User: The target is a pectinesterase inhibitor domain-containing protein from Arabidopsis thaliana.

Target sequence: MAVNTSFCYEFMKSIPQIATLDIYDLTKFLINYDFQITLDLTKHFQSLTNNTTDRSSKDSYKLCLDLFSLIDPLETALKALAANDYDTLNTNIGVMSQYAEECGSELSSIIKPISKLSKGVSIVENVSDIVLVISECFLRKKKIRCKKSLPKSIIMN

Starting nanobody, numbered sequentially rather than by an antibody scheme: DVQLVESGGGLVQPGGSLRLSCAASGRTSDIFAMGWFRQAPGKEREFVVAIYNKGITRDAVSLEGRFTISRDNAKNTVYLQINSLRPEDTAVYYCASRGLGGGFNISDPSSYNYWGQGTLVTVSS

Predicted complex (target, then binder):
């Protein structure tokens, strides 16, 4: 697992309130951020699924809709974080990251892509990857599995 | 360490139906998705249908919905139901699985870590 370090730096910089959060509150903030983006994406994918006649594009939008309509991983991740159950947290955020990656691959094959949707899906993937690294490196305290993919400002804090 | 064993292949008449099974063993808790692929003589291996760990399915558009995947979690087994069989469905059918952090596309065979040996389906003309 790896995080896009350029995305991570720019994303964290774009939200000044992150600088005041400890690791627990940062993790909670990021999971909730994913939750909000996911809800917005499902509305758009539902509309596209209903209004697209090309079977190949419709099936790709339908898959994205189905994957993101399963909000259970994000709800489970929030409950797991509150319970200090970092194994469950890691597993469920890993599922969210994978769903976003799958949807992104589907969207890249569509002849007339909608860049706003691709960006939203990419945000869910990247934010989920950040949470995954935080879970492994800072919450689970498993030093030997960590990758140096997070910005130093997060690691040094 | 996932082992996959397909069964149920055989000779069928056009218009018939066939159900293939794929039993998984080993570290089955690591499975994120399972899929069916097929390879006809002289052709590339092609995607048929897959199922994610949460039950969402994805099928190949070109197969017109004639192929359905289902799963029995208690037996760690997925099934491929093939309906309205045509001579062009003659192929070796492969079961495959992948874990978290695997490939990027459910329909891409390079995304799958483990493969069965295949089972032959022959549709007589």
């Amino acid at each position: 697992m790896a995080v896009n370090t350029s995305f991570c730096y720019e994303f964290m910089k774009s939200i000044p309130q992150i600088a005041t959060l400890d690791i627990y509150d940062l993790t909670k903030f990021l999971i909730n951020y994913d939750f909000q983006i996911t809800l917005d994406l499902t509305k758009h994918f539902q509309s596209l699924t209903n209004n697209t006649t090309d079977r190949s594009s419709k099936d790709s939008y339908k898959l994205c809709l189905d994957l993101f309509s399963l909000i259970d991983p994000l709800e489970t991740a929030l409950k797991a974080l509150a319970a200090n159950d970092y194994d469950t947290l890691n597993t469920n955020i890993g599922v969210m990251s994978q769903y976003a990656e799958e949807c992104g691959s589907e969207l890249s094959s569509i002849i007339k892509p909608i860049s706003k949707l691709s960006k939203g899906v990419s945000i869910v993937e990247n934010v989920s990857d950040i949470v995954l690294v935080i879970s492994e490196c800072f919450l689970r305290k498993k030093k030997i599995r960590c990758k140096k993919s997070l910005p130093k400002s997060i690691i040094m804090n | 360490d996932v082992q996959l064993v397909e069964s149920g292949g055989g000779l069928v008449q056009p218009g018939g139906s066939l159900r293939l099974s794929c039993a998984a063993s080993g570290r089955t808790s690591d499975i994120f998705a399972m899929g069916w692929f097929r390879q006809a003589p002289g052709k590339e291996r092609e995607f048929v249908v897959a199922i994610y760990n949460k039950g969402i399915t994805r099928d190949a558009v070109s197969l017109e919905g004639r192929f359905t995947i289902s799963r029995d979690n208690a037996k760690n087994t997925v099934y491929l139901q093939i309906n309205s069989l045509r001579p062009e469905d003659t192929a070796v059918y492969y079961c495959a699985s992948r874990g978290l952090g695997g490939g990027f596309n459910i329909s891409d065979p390079s995304s799958y870590n483990y493969w069965g040996q295949g089972t032959l389906v022959t549709v007589s003309s």

Expert: All structures and binding effects discussed here are computed, not measured.

User: The first step is I56V, in CDR2, where Ile56 rests against the target's Asp66, Leu67 and Leu70. Do the predictions make this variant worth pursuing?

Expert: Yes, it is predicted to bind far better and becomes the reference. Val56 keeps the same partners, and the binder's Phe104 now meets target Ser105. The smaller branched side chain may fit more comfortably, though the contacts hardly explain so large a gain.

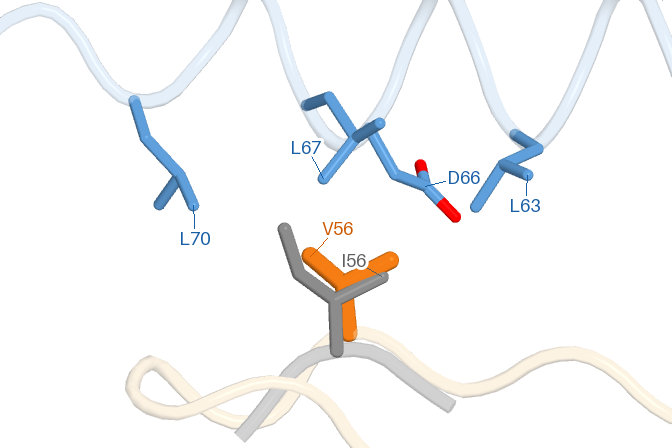
I56V beside target Leu63, Asp66, Leu67 and Leu70, with the old side chain gray, the new one orange and target residues blue. Only one of the repeated predictions is pictured each time, with dashes for its possible hydrogen bonds; the text follows the consensus of the predictions, so the two can differ.

User: In CDR2, Lys54 touches target Leu70 and forms a salt bridge with Asp72. In CDR3, Leu100 lies on target Gly94, Val95 and Gln98, while Asn105 grazes Glu102 and Ser105. Does K54A/L100F/N105D impair predicted binding?

Expert: Yes, predicted binding is severely impaired, so the reference stands. The variant cannot be placed reliably, leaving its contacts unknown. Losing the salt bridge or crowding the helix with a ring could contribute.

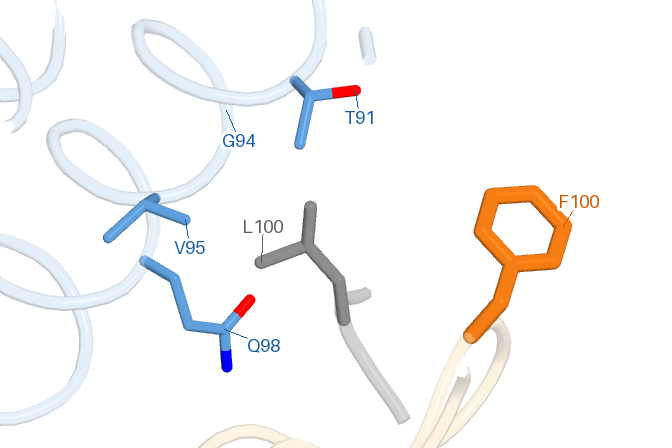
L100F overlaid on the reference pose, with target Thr91, Gly94, Val95 and Gln98.

User: In CDR2, Tyr52 touches target Leu63 and Leu67 and hydrogen-bonds to Glu102, while Asn53 hydrogen-bonds to target Tyr99. CDR3's Gly99 has no stable partner. Is modelled binding preserved, improved or reduced following Y52F/N53D/G99L?

Expert: Improved, in the model, and this becomes the reference. Phe52 keeps its neighbours without the hydrogen bond, Asp53 both bonds to and leans on target Tyr99, and Leu99 skims target Gln98. The binder's Leu100 and Ile106 add packing against target Thr91 and Glu102, respectively. Phenylalanine may suit the leucine patch, but no single mutation can be credited.

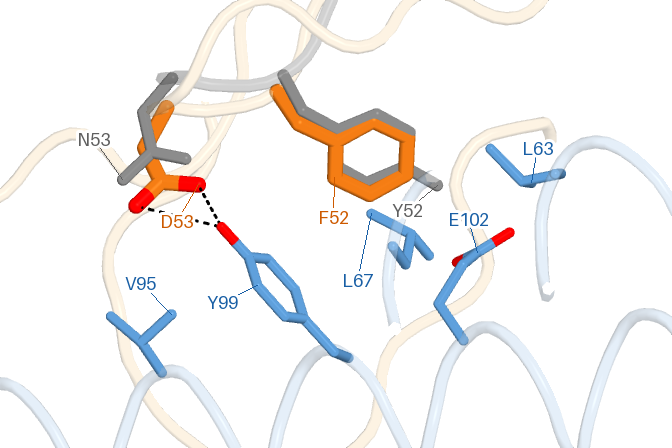
Y52F/N53D with target Leu63, Leu67, Val95, Tyr99 and Glu102.

User: CDR1's Phe32 sits against target Gln98 and Tyr99. In CDR3, Gly102 brushes target Gln98 and Glu101, and Ile106 holds target Glu102 through packing and a backbone hydrogen bond. Is F32E/G102E/I106L a predicted gain in affinity?

Expert: No, predicted affinity drops sharply, and the reference stays. No dependable pose emerges. Plausibly, the new glutamates cost aromatic packing and bring negative charge near the target's Glu101 and Glu102.

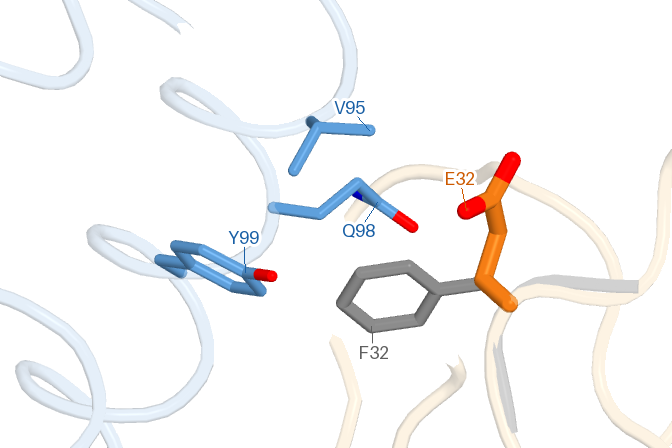
F32E overlaid on the reference pose, with target Val95, Gln98 and Tyr99.

User: Within CDR3, Leu100 contacts target Thr91, Val95 and Gln98, Asn105 hydrogen-bonds to target Ser105, and Ile106 holds target Glu102. Does L100Q/N105Q/I106Y look worth pursuing for binding?

Expert: No, it is expected to bind far worse and is set aside. Its placement is uncertain. Polar glutamine may be a poor substitute for leucine against target Val95, though the other two, bulkier replacements could also interfere.

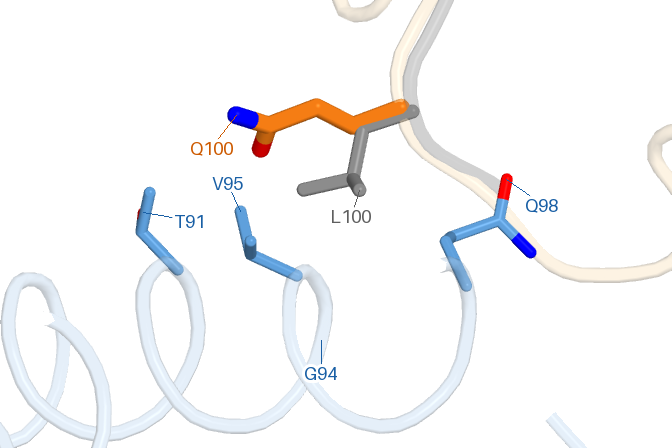
L100Q overlaid on the reference pose, with target Thr91, Gly94, Val95 and Gln98.

User: Lys54 rests on target Leu70. In CDR3, Gly103 makes a backbone hydrogen bond to target Glu101, and Phe104 only grazes target Glu101, Glu102 and Ser105. Is K54R/G103I/F104S expected to impair binding?

Expert: No, it improves predicted binding and becomes the reference. Arg54 keeps target Leu70, reaches Pro73 and hydrogen-bonds to Asn92. Ile103 merely brushes target Glu101, but Ser104 hydrogen-bonds to target Gln98, makes backbone bonds to Glu101 and Ser105, and nestles against Glu101 and Glu102. The binder's Asn105 trades its bond to target Ser105 for a backbone bond to Glu102. Arginine's reach and serine's small, polar side chain may both help.

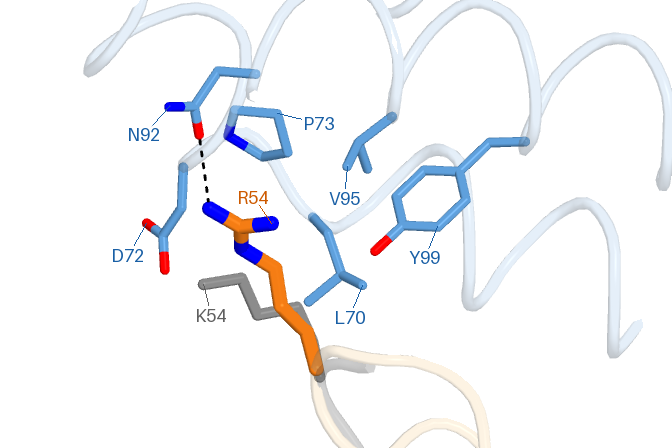
K54R with target Leu70, Asp72, Pro73, Asn92, Val95 and Tyr99.

User: Phe32 contacts target Gln98 and Tyr99, Asp53 lies against target Val95 and bonds to Tyr99, and the binder's Leu99 has no consistent partner. Is computed binding preserved, improved or reduced following F32Y/D53N/L99K?

Expert: Greatly reduced, by the prediction, so the reference holds. Tyr32 keeps the same neighbours. Asn53 retains the hydrogen bond but loses its packing, and Arg54 leaves target Pro73. CDR2 may sit less snugly, but these modest shifts only partly explain the drop.

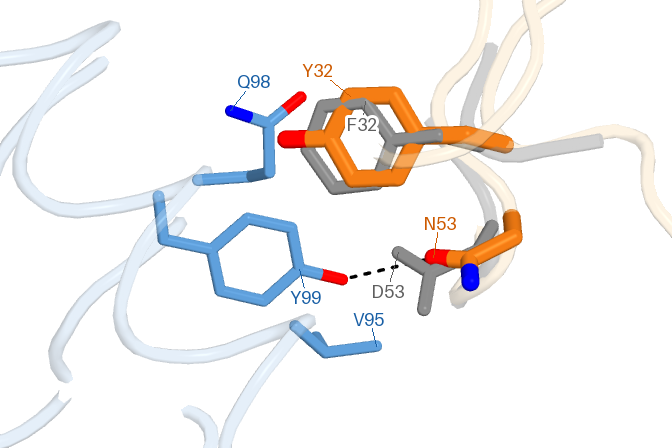
F32Y/D53N with target Val95, Gln98 and Tyr99.

User: Arg54 engages target Leu70, Pro73 and Asn92. Ser104 bonds to target Gln98, Glu101 and Ser105, and Asn105 meets target Glu102 and Ser105. Is R54F/S104F/N105D expected to gain affinity?

Expert: No, computed affinity is much lower, and the reference is unchanged. There is no trustworthy pose. Phenylalanine side chains cannot supply the hydrogen bonds of arginine or serine, and Asp105 would sit near target Glu102, where repulsion is plausible.

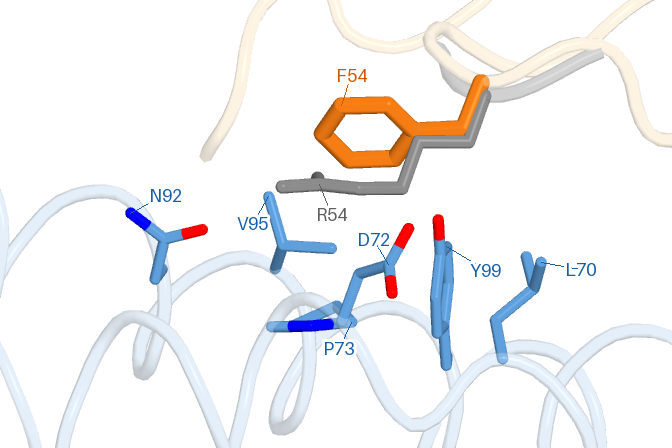
R54F overlaid on the reference pose, with target Leu70, Asp72, Pro73, Asn92, Val95 and Tyr99.

User: Asp53 touches target Val95 and Tyr99, hydrogen-bonding to the latter. Is D53H alone worth pursuing for predicted binding?

Expert: No, it is predicted to bind worse, so Asp53 stays. His53 keeps the hydrogen bond and the Val95 contact but stops packing against Tyr99. Arg54 loses target Pro73, while Ser104 loses target Glu102 and swaps its backbone bond to Glu101 for another hydrogen bond. The larger ring may unsettle both loops.

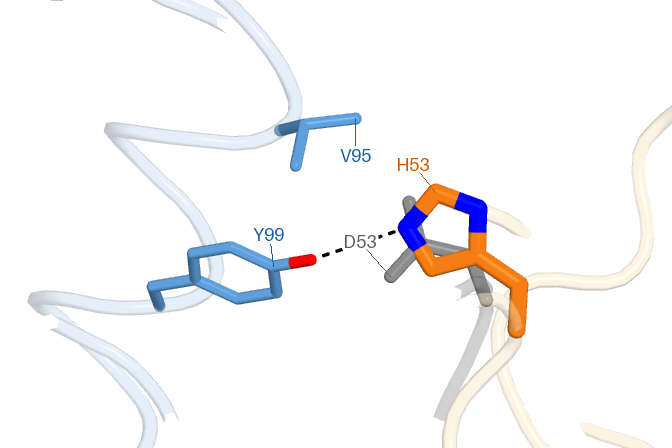
D53H with target Val95 and Tyr99.

User: Phe32 lies on target Gln98 and Tyr99. CDR2's Arg58 touches target Leu63 and forms salt bridges with target Asp59 and Glu106, while CDR3's Arg98 hydrogen-bonds to target Gln98. Does F32Y/R58W/R98K impair modelled binding?

Expert: Yes, modelled binding suffers heavily, and the reference remains. The variant finds no convincing position. Tryptophan cannot pair with those acidic residues as arginine does, a likely cost, although F32Y also appears in an earlier large loss.

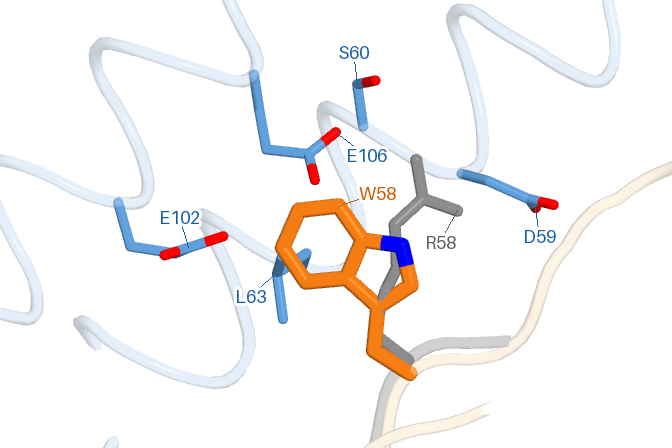
R58W overlaid on the reference pose, with target Asp59, Ser60, Leu63, Glu102 and Glu106.

User: Phe32 and Asp53 both contact target Tyr99, and Ser104 bonds along the same helix at Gln98, Glu101 and Ser105. Is predicted binding preserved, improved or reduced following F32L/D53L/S104T?

Expert: Strongly reduced, as modelled, so none of these is kept. The bound arrangement is unresolved. Leu53 would forfeit the side-chain hydrogen bond, Leu32 lacks the aromatic face, and threonine's extra methyl might crowd the helix.

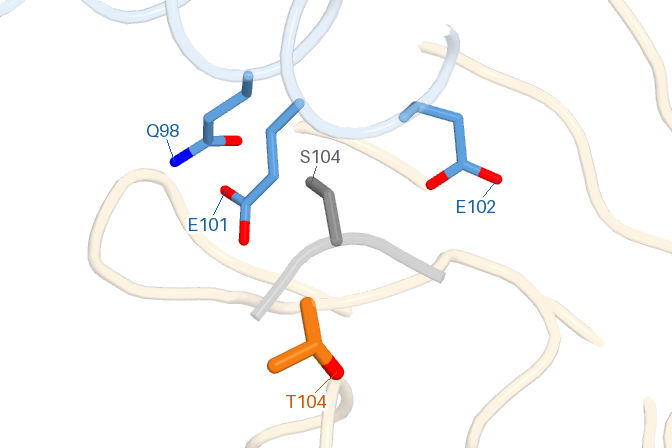
S104T with target Gln98, Glu101 and Glu102.

User: Phe32 meets target Gln98 and Tyr99, Asp53 meets target Val95 and Tyr99, and Leu100 covers target Gly94, Val95 and Gln98. Does F32M/D53W/L100R bring a computed gain in affinity?

Expert: No, expected affinity falls steeply, leaving the reference in place. Met32 touches target Val95 and Gln98 but not Tyr99, Trp53 has no lasting contact, and Arg100 exchanges its packing for a hydrogen bond to the backbone of target Thr91. The binder's Arg54, Arg98 and Ser104 also lose contacts with target Leu70, Gln98 and Glu102, respectively. One new bond apparently cannot offset so much disruption.

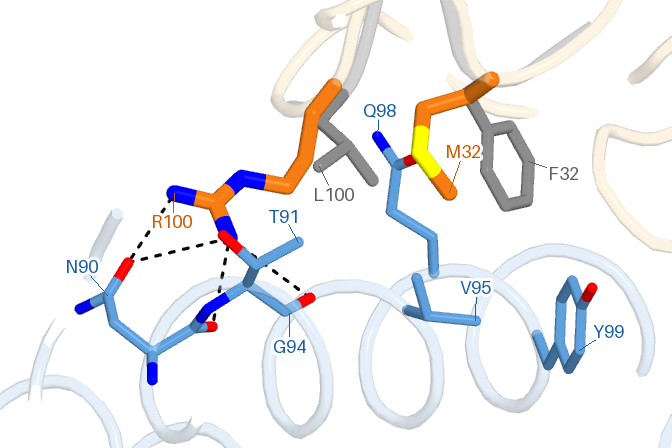
L100R/F32M with target Asn90, Thr91, Gly94, Val95, Gln98 and Tyr99.

User: Phe32 leans on target Gln98 and Tyr99, and Phe52 on target Leu63, Leu67 and Glu102. The binder's Gly102 skims target Gln98 and Glu101. Does F32V/F52D/G102L look worth pursuing?

Expert: No, it is predicted to bind much worse and is dropped. With no reliable pose, I can only infer that losing both rings, putting a charge against leucines, or replacing a flexible glycine is costly.

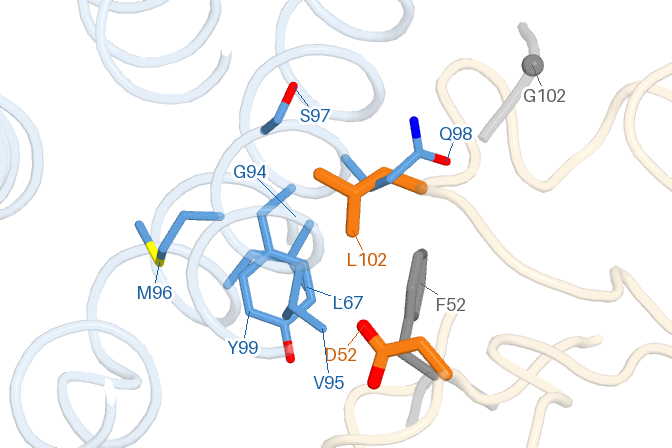
G102L/F52D overlaid on the reference pose, with target Leu67 and Gly94 through Tyr99.

User: Leu100 sits over target Gly94, Val95 and Gln98. Does L100S by itself impair predicted binding?

Expert: Yes, predicted binding is far weaker, so Leu100 stays. This mutation alone leaves the binder without a credible pose. Serine is probably too small and polar to cover the patch. The earlier phenylalanine, glutamine and arginine variants fit a need for leucine's shape as well as its hydrophobicity, though each carries other mutations.

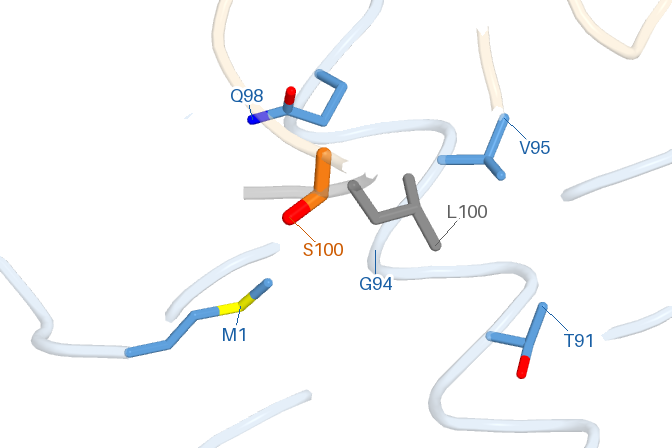
L100S overlaid on the reference pose, with target Thr91, Gly94, Val95 and Gln98.

User: The binder's neighbouring Leu99 makes no persistent target contact. Is modelled binding preserved, improved or reduced following L99T?

Expert: Preserved: predicted binding is about the same, and the reference is kept. Thr99 has no stable partner either, although Ser104 loses its backbone bond to target Glu101. Leucine itself seems to matter little here.

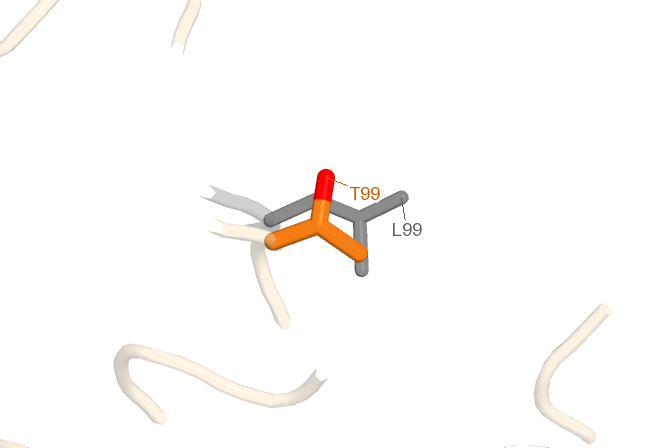
L99T, with no target residue close enough to be drawn.

User: Which design is best overall?

Expert: The reference from the sixth step, carrying Y52F/N53D/K54R/I56V/G99L/G103I/F104S. It is predicted to bind far better than the starting nanobody, with a confidently modelled interface.

Its sequence is: DVQLVESGGGLVQPGGSLRLSCAASGRTSDIFAMGWFRQAPGKEREFVVAIFDRGVTRDAVSLEGRFTISRDNAKNTVYLQINSLRPEDTAVYYCASRLLGGISNISDPSSYNYWGQGTLVTVSS

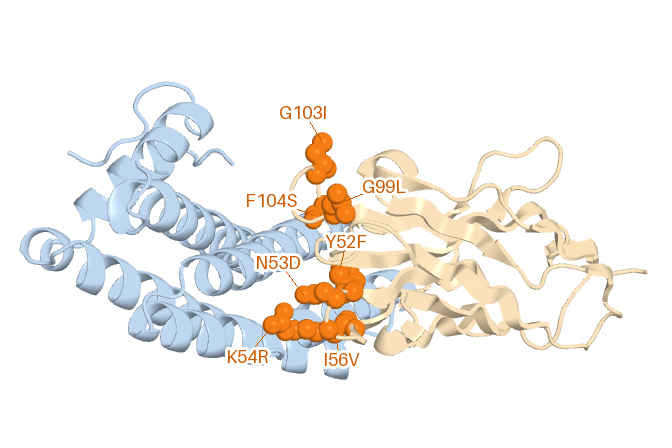
The whole final complex, with the target pale blue, the binder pale orange and side chains that differ from the start as orange spheres.

User: What does this target want from a binder?

Expert: The predictions favor nonpolar packing on its helices, bordered by polar contacts. Single mutations give the clearest evidence: Leu100 over serine against target Gly94, Val95 and Gln98; Val56 over isoleucine against target Asp66, Leu67 and Leu70; and Asp53 over histidine at target Tyr99.

Combined mutations suggest, less firmly, keeping aromatic Phe32 on target Gln98 and Tyr99, and Phe52 on target Leu63 and Leu67. They also support a long hydrogen-bond donor, Arg54, reaching target Asn92, and positive Arg58 pairing with target Asp59 and Glu106. Small, polar Ser104, along with backbone bonds involving Asn105 and Ile106, holds CDR3 along the target helix from Gln98 to Ser105.

The predictions disfavor variants that put acidic residues near target Glu101 and Glu102, charge on the leucine patch, or bulk at binder positions 53, 102 and 104, although most of those changes are never isolated.